Mutating an antibody Fv against an AlpA family transcriptional regulator

The target was an AlpA family transcriptional regulator from Pseudomonadaceae: MAAHTNPVQLPRRFIKLAQVKEYTSLSTSEIYRRIAAGTFPKQVKLGPKSSCFVESEVLAWCEQMAAQREVA

The starting Fv, numbered sequentially along each chain, was: VH: QVQLVESGGGVVQPGRSLRLSCAASGFTFSKNFMHWIRQSPGKGLEWVAIIMRSLGLRYYADSVKGRFTISRDNSKNTLYLQMNSLRAEDTAVYYCAKQLQKRGFFTFNMDVWGQGTTVTVSS VL: DIQMTQSPSTLSTSVGDRVTITCRASQSVYDRFAWYQQKPGKAPKLLIYKASNLESGVPSRFSGSGSGTEFTLTISSLQPDDFATYYCQQAFQGITFGQGTKLEIK

Predicted starting complex, target first:
């Protein structure tokens, strides 16, 4: 199969939970269950009421799950 | 034991191309992310590129974007770096490295490095 | 880009001394931080990941501390084998290394 990506720099931005759910197709409860189990990237706090996820870490998780081929 | 061996370095003129190889053994190559890092005289360490795994996600440092291509052949346990349009500032020792694999680890550190191969770009 | 600044550039000290090397990030990298050791003619070796976790096989005299923007590598009792250059690295956004700290044993 042909090359599927153009070279791009590592993502350098924060994403909110909505974007994480879009990338992973996981529910909110499943994301936090996996965080508690140590099997999903933990959010970072930007302030007292503000948290986010590191996009490159979430994409790395997605790549690791694709490698296992058992997400279903 | 995990082992990485780079090859393909040499002396080339500016504007030319070179292809580096990295032979991997001692771990499940196809399930691991792989990096290229270079070290130039006086500049220290510079990350160059990563290839994740079967989805083929690839990322590059700005200094090499558009000129270098990272690729892998999982059937041969081999990582590649195609370097086009070489410049004097690309002169360095090039290392391949294995992504640190630990349960629950999703950031980017390199736990095993090869011995390096030297690329010299000069007229 | 996140810039990593190490200090000092070179440190001369005696066997048995407690040594600290500092790395400062231009913005918070939280705990996405590591230390590497490089001896002459060899590739870097991972010492510390996630700011404070000792990699397998690394002597317990090495420790890492800090979070956010300030990080310290400590060698509690310097040994002759510790002569090397030490590099910090962040992986919060992109991947960048410090310029290195050369440790010279007198």
């Amino acid at each position: 199969m042909a090359a599927h990506t153009n070279p791009v720099q590592l993502p350098r931005r924060f994403i909110k939970l909505a974007q994480v759910k879009e990338y992973t197709s996981l529910s909110t409860s499943e994301i936090y269950r996996r965080i508690a189990a140590g099997t999903f990237p933990k959010q970072v706090k930007l302030g007292p009421k503000s948290s986010c996820f590191v996009e490159s870490e979430v994409l790395a998780w997605c790549e690791q799950m694709a490698a296992q081929r058992e997400v279903a | 034991q995990v082992q990485l061996v780079e090859s393909g370095g040499g002396v080339v003129q500016p504007g030319r191309s070179l292809r580096l190889s990295c032979a991997a053994s001692g771990f499940t190559f196809s399930k691991n992310f792989m990096h290229w890092i270079r070290q130039s005289p006086g500049k220290g360490l510079e990350w160059v590129a990563i290839i994740m795994r079967s989805l083929g996600l690839r990322y590059y440092a700005d200094s090499v974007k558009g000129r270098f291509t990272i690729s892998r052949d999982n059937s041969k346990n081999t990582l590649y770096l195609q370097m086009n349009s070489l410049r004097a500032e690309d002169t360095a020792v090039y290392y391949c490295a294995k992504q640190l694999q630990k349960r629950g680890f999703f950031t980017f550190n390199m736990d095993v490095w090869g011995q390096g191969t030297t690329v010299t770009v000069s007229s | 880009d996140i810039q990593m600044t190490q200090s000092p550039s070179t440190l001369s000290t005696s066997v048995g001394d407690r040594v600290t090397i500092t790395c400062r990030a231009s913005q918070s990298v939280y705990d996405r931080f590591a230390w590497y050791q490089q001896k002459p003619g060899k590739a870097p070796k991972l010492l510390i990941y996630k700011a404070s976790n000792l990699e397998s096989g690394v002597p317990s005299r090495f420790s890492g501390s800090g979070s956010g923007t300030e990080f310290t590598l400590t060698i509690s009792s310097l040994q002759p084998d510790d002569f090397a250059t030490y590099y910090c690295q962040q992986a919060f956004q992109g991947i960048t290394f410090g310029q290195g700290t050369k440790l010279e044993i007198k």

All structures and effects described here were computed from models of the binding interface, and none was measured.

1. VH F33H replaced a CDR-H1 phenylalanine that rested against Ala60 and Glu63 on a target helix. The mutation was predicted to impair binding severely, so the starting design remained the current lead. The variant could not be placed reliably on the target. Histidine is smaller and more polar, which suggested that this spot needed a hydrophobic face and not merely a ring.

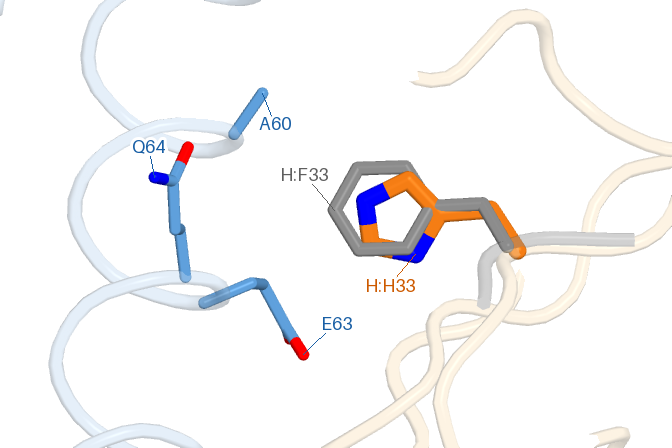
VH F33H is shown with the old side chain in gray, the new one in orange, and target Ala60, Glu63 and Gln64 in blue. Only one of the repeated predictions is pictured each time, with dashes for its possible hydrogen bonds; the text goes by what most predictions agree on, which may be fewer bonds.

2. VH L57F enlarged a CDR-H2 leucine that lay against target Glu63. Predicted binding was essentially unchanged, and the mutation was not kept. The phenylalanine reached target Leu59 as well as Glu63, while VH Tyr60 lost its contact with target Pro7. The gain and the loss may have offset each other.

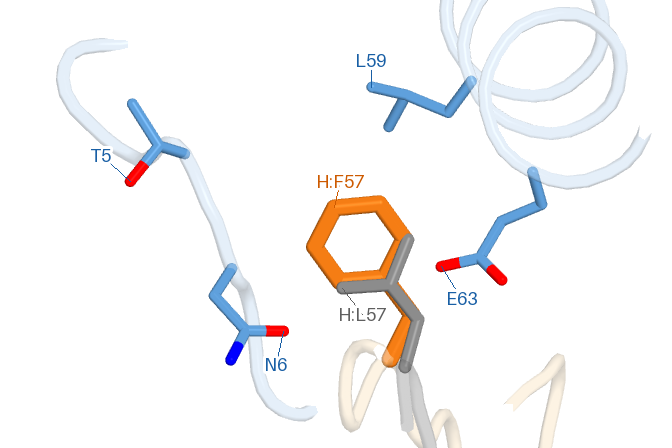
VH L57F is shown with target Thr5, Asn6, Leu59 and Glu63.

3. VL G94S added a side chain to a CDR-L3 glycine that only grazed target Leu10 and Arg12. This made little difference to predicted binding, and the current lead stood. The serine merely brushed Leu10. Elsewhere, VH Ser54 gained a hydrogen bond to target Glu70 and VH Tyr60 lost its backbone hydrogen bond with target Val8, possibly an even trade.

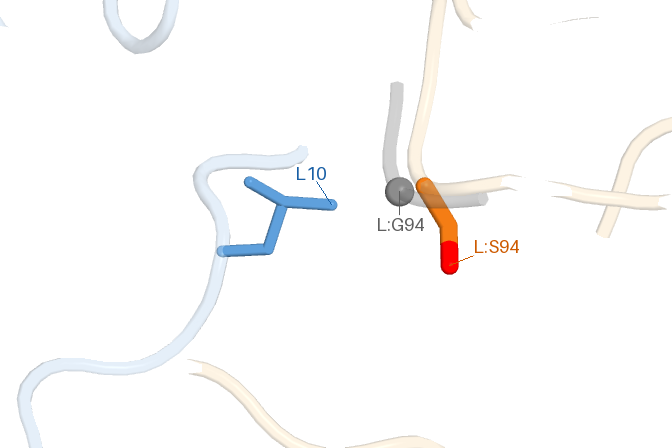
VL G94S is shown beside target Leu10.

4. VH F106L changed a CDR-H3 phenylalanine nestled among target Thr39, Phe40, Pro41, Trp61 and Gln64. It was predicted to impair binding and was dropped. No dependable model of the complex emerged. Leucine is still hydrophobic, so the likely loss was the broad, flat ring, which suits a pocket lined by aromatic residues and proline.

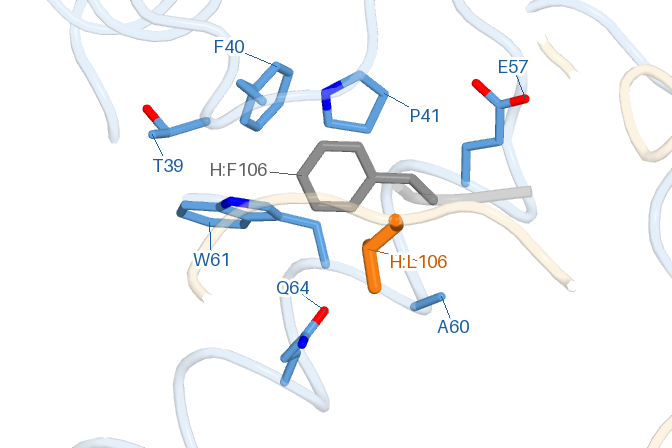
VH F106L is shown with target Thr39, Phe40, Pro41, Glu57, Ala60, Trp61 and Gln64.

5. VL I95P put proline in place of a CDR-L3 isoleucine that contacted target Leu10. The prediction was for greatly impaired binding, so isoleucine stayed. The variant's position on the target was uncertain. Proline restricts the backbone and removes its amide hydrogen, so it may have distorted the loop as well as weakening a hydrophobic contact.

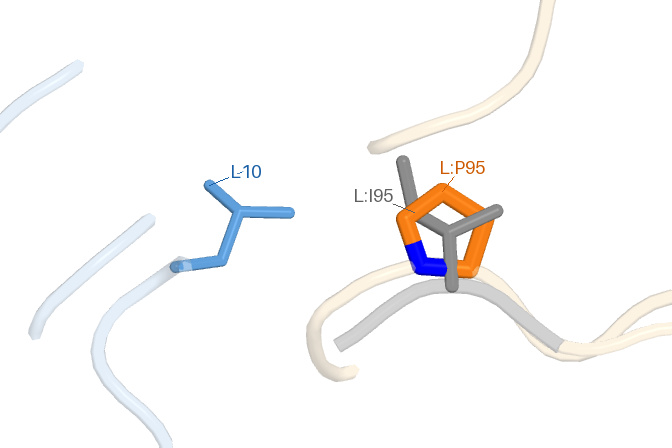
VL I95P is laid onto the earlier design's pose, beside target Leu10.

6. VH F108Q swapped a CDR-H3 phenylalanine, which covered target Ser56 and Ala60, for glutamine. This was predicted to impair binding sharply and was discarded. The modelled complex was too uncertain to show new contacts. Small side chains on a helix leave a shallow surface that a ring can cover, and a flexible, polar amide was probably a poor substitute.

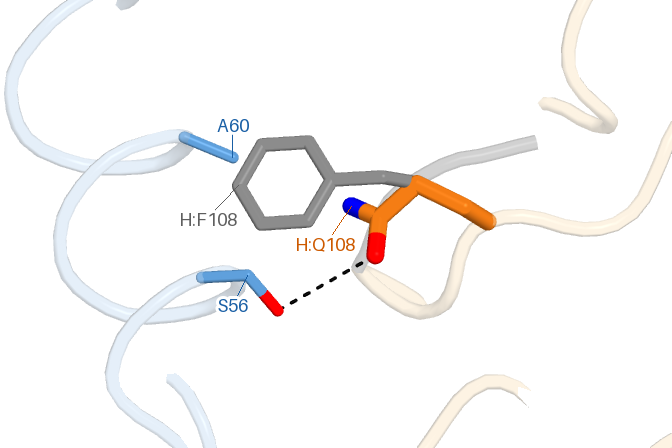
VH F108Q is shown with target Ser56 and Ala60.

7. VH F108H exchanged the same phenylalanine over target Ser56 and Ala60 for histidine. It was predicted to impair binding relative to the current lead and was not adopted. Again there was no trustworthy placement. The penalty was milder than with glutamine, but a polar ring apparently could not stand in for a nonpolar one.

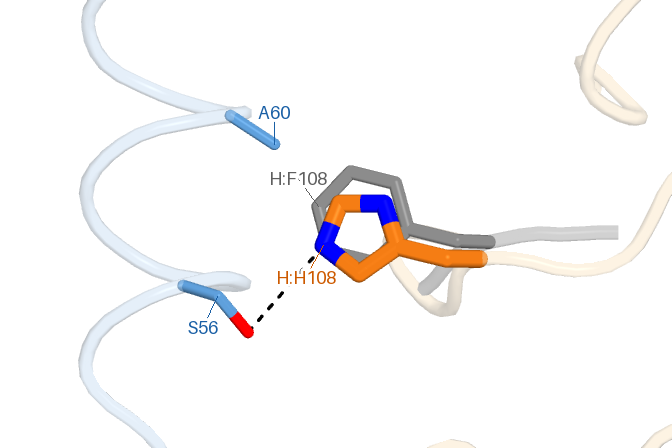
VH F108H is shown with target Ser56 and Ala60.

8. VH I50Y introduced tyrosine at a CDR-H2 isoleucine that had only marginal contact with target Leu10. Predicted binding stayed about level, and the current lead was retained. The tyrosine just reached target Ser56. VH Tyr59 lost its contact with target Val8, and VH Tyr60 lost both its packing against target Pro7 and its backbone hydrogen bond with Val8. The contacts did not explain why these losses cost so little.

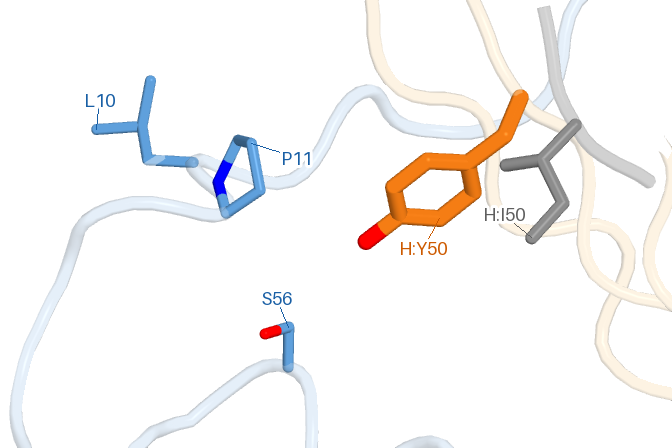
VH I50Y is shown with target Leu10, Pro11 and Ser56.

9. VH F108S cut the phenylalanine on target Ser56 and Ala60 down to serine. The mutation was predicted to impair binding and was set aside. Its binding geometry could not be settled. Glutamine, histidine and serine differ in size but are all polar, which pointed to lost hydrophobic packing as the shared problem. Why glutamine fared worst was unclear.

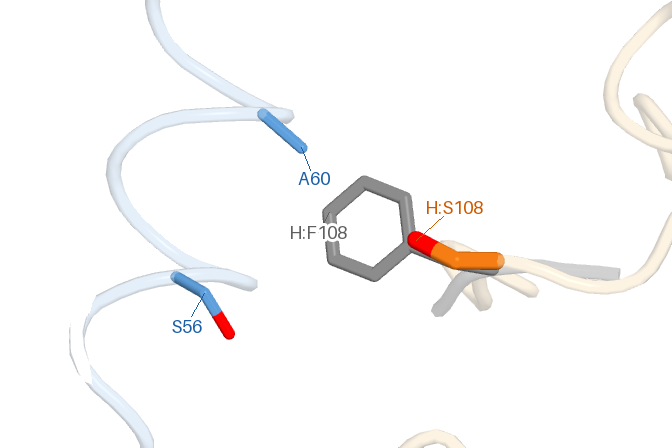
VH F108S is laid onto the earlier design's pose, with target Ser56 and Ala60.

10. VH R58F replaced a CDR-H2 arginine that skimmed target His4, Thr5 and Val8. No real change in binding was predicted, and arginine stayed. The phenylalanine made no consistent contact with the target. VH Asp62 picked up a contact with target Gln9, while the VH Arg53 backbone lost its hydrogen bond to target Glu63. The mutated side chain seemed too peripheral to matter much.

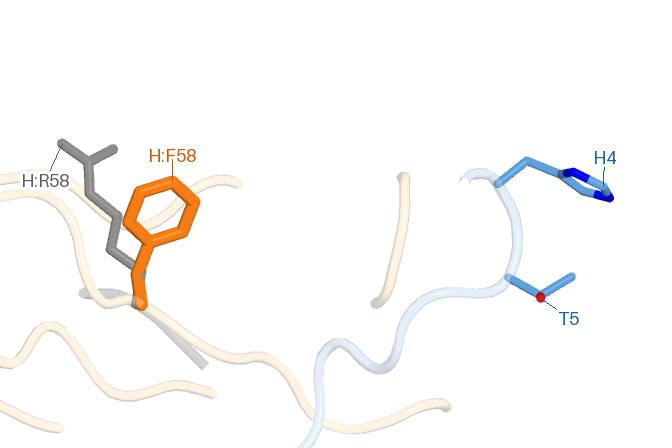
VH R58F is shown with target His4 and Thr5.

11. VH R58K kept the positive charge of that arginine, at the fringe of target His4, Thr5 and Val8. The variant roughly matched the current lead in predicted binding and did not replace it. Lysine made only a glancing contact with target Val8. With both an aromatic and a charged replacement tolerated, this position probably contributed little.

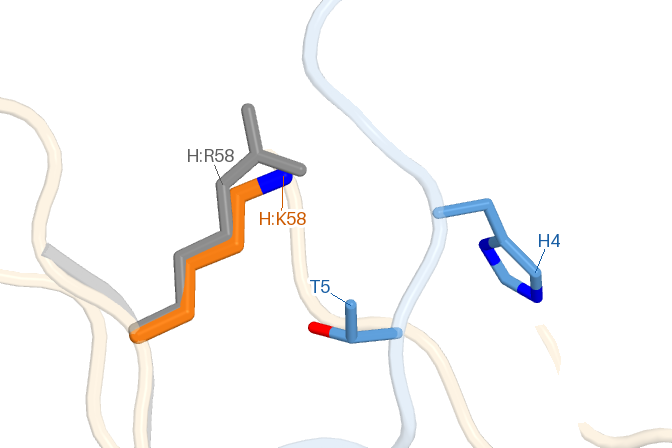
VH R58K is shown with target His4 and Thr5.

12. VH T107Q lengthened the CDR-H3 threonine between VH Phe106 and Phe108, which lightly touched target Glu57. The mutation was predicted to improve binding, and the variant became the current lead. Glutamine touched Glu57 just as lightly, so direct contacts did not account for the gain. Removing a beta-branched residue might have helped the loop seat its phenylalanines, but that was conjecture.

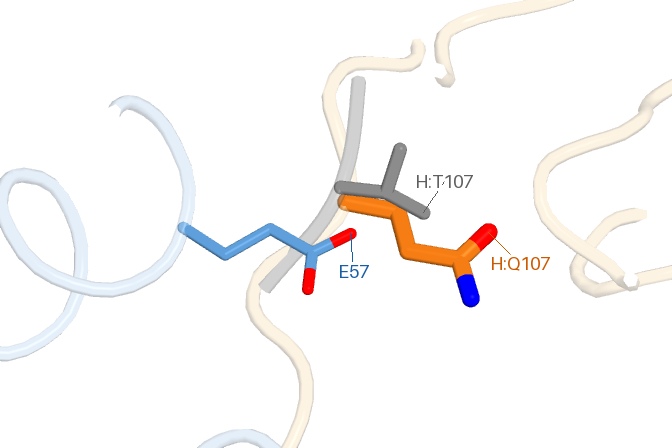
VH T107Q is shown beside target Glu57.

13. VL F92L shrank a CDR-L3 phenylalanine that, in the current lead, sat against target Phe14, Val44 and Val54. Binding was predicted to improve, so the mutation was carried forward with VH T107Q. Leucine retained only the contact with Phe14. A smaller hydrophobic side chain may have fitted more comfortably, although the reduced contacts alone did not explain the benefit.

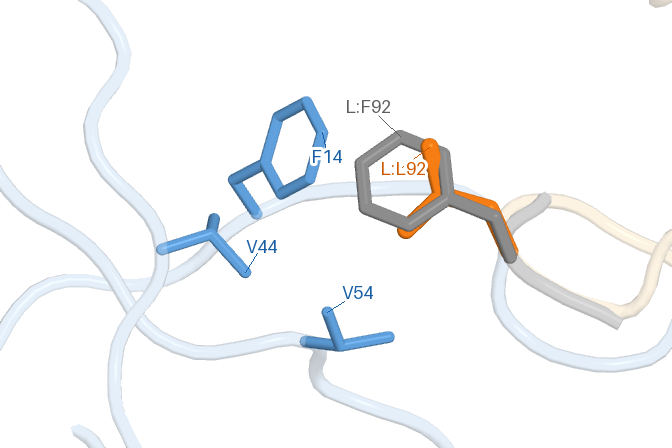
VL F92L is shown with target Phe14, Val44 and Val54.

14. VH L57I moved the branch point of the CDR-H2 leucine, which by then contacted target His4 and Leu59. The predicted effect on binding was neutral, and leucine was kept. Isoleucine held on to Leu59 but not His4. VH Arg53 gained packing against target Glu63, while VH Asp62 and Lys65 lost contacts with target Gln9 and Val8, respectively. As with phenylalanine earlier, the exact hydrophobic shape seemed unimportant here.

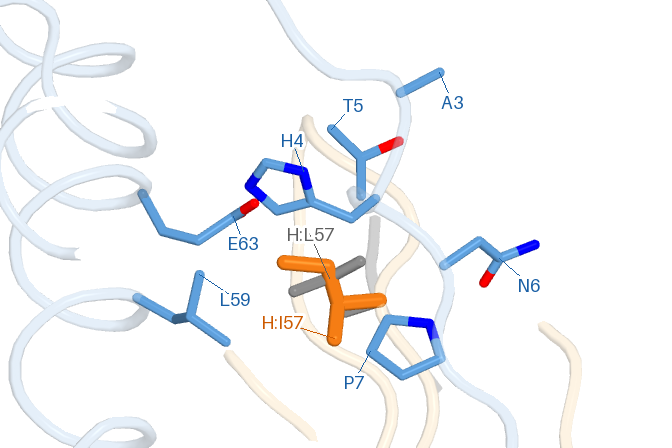
VH L57I is shown with target Ala3, His4, Thr5, Asn6, Pro7, Leu59 and Glu63.

15. VL Q93L replaced a CDR-L3 glutamine that leaned on target Arg12 and hydrogen-bonded to its backbone. It was predicted to improve binding and joined the current lead. Leucine gave up the hydrogen bond but lay along target Arg12, Arg13 and Phe14. The wider nonpolar contact probably outweighed a polar bond that had to compete with water.

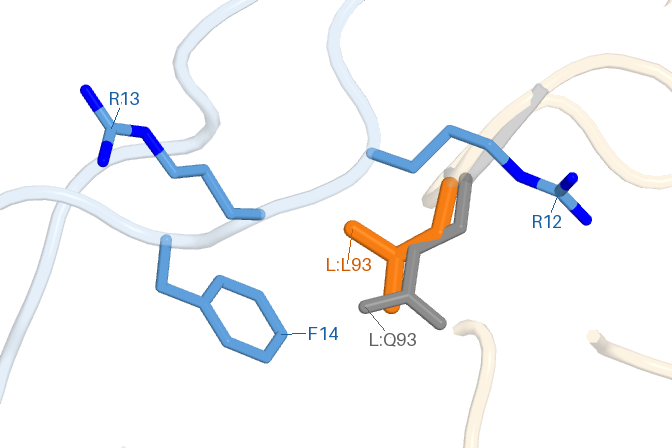
VL Q93L is shown with target Arg12, Arg13 and Phe14.

The best design combined VH T107Q with VL F92L/Q93L. Together these mutations were predicted to improve binding greatly over the start, and the interface was modelled with confidence.

Its sequence was: VH: QVQLVESGGGVVQPGRSLRLSCAASGFTFSKNFMHWIRQSPGKGLEWVAIIMRSLGLRYYADSVKGRFTISRDNSKNTLYLQMNSLRAEDTAVYYCAKQLQKRGFFQFNMDVWGQGTTVTVSS VL: DIQMTQSPSTLSTSVGDRVTITCRASQSVYDRFAWYQQKPGKAPKLLIYKASNLESGVPSRFSGSGSGTEFTLTISSLQPDDFATYYCQQALLGITFGQGTKLEIK

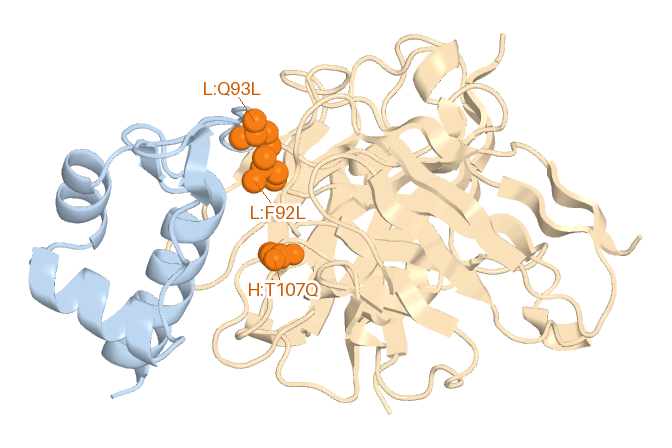
The whole final complex is shown with the target in pale blue, the binder in pale orange, and the side chains of VH T107Q and VL F92L/Q93L as orange spheres.

For this target, the predictions favored phenylalanines along the helix: VH Phe33 on target Ala60 and Glu63, VH Phe108 on target Ser56 and Ala60, and VH Phe106 between target Trp61 and the Thr39 to Pro41 loop. Glutamine was preferred to threonine at VH 107. Along the target's Leu10 to Phe14 stretch, they favored aliphatic side chains, namely VL Leu92, Leu93 and Ile95.

The best model also had hydrogen bonds from the CDR-H2 backbone to target Glu63, and salt bridges from VL Asp1 to target Arg12 and from VL Arg32 to target Glu57. VH Tyr59 and Tyr60 lay along target Pro7 to Pro11, and VL Tyr30 against target Val44 and Lys45. The value of these contacts was not tested directly.

The predictions argued against polar replacements at VH 33 or 108, leucine at VH 106, and proline at VL 95. The mutations tried at VH 50, 57 and 58 and at VL 94 were tolerated but offered no predicted gain.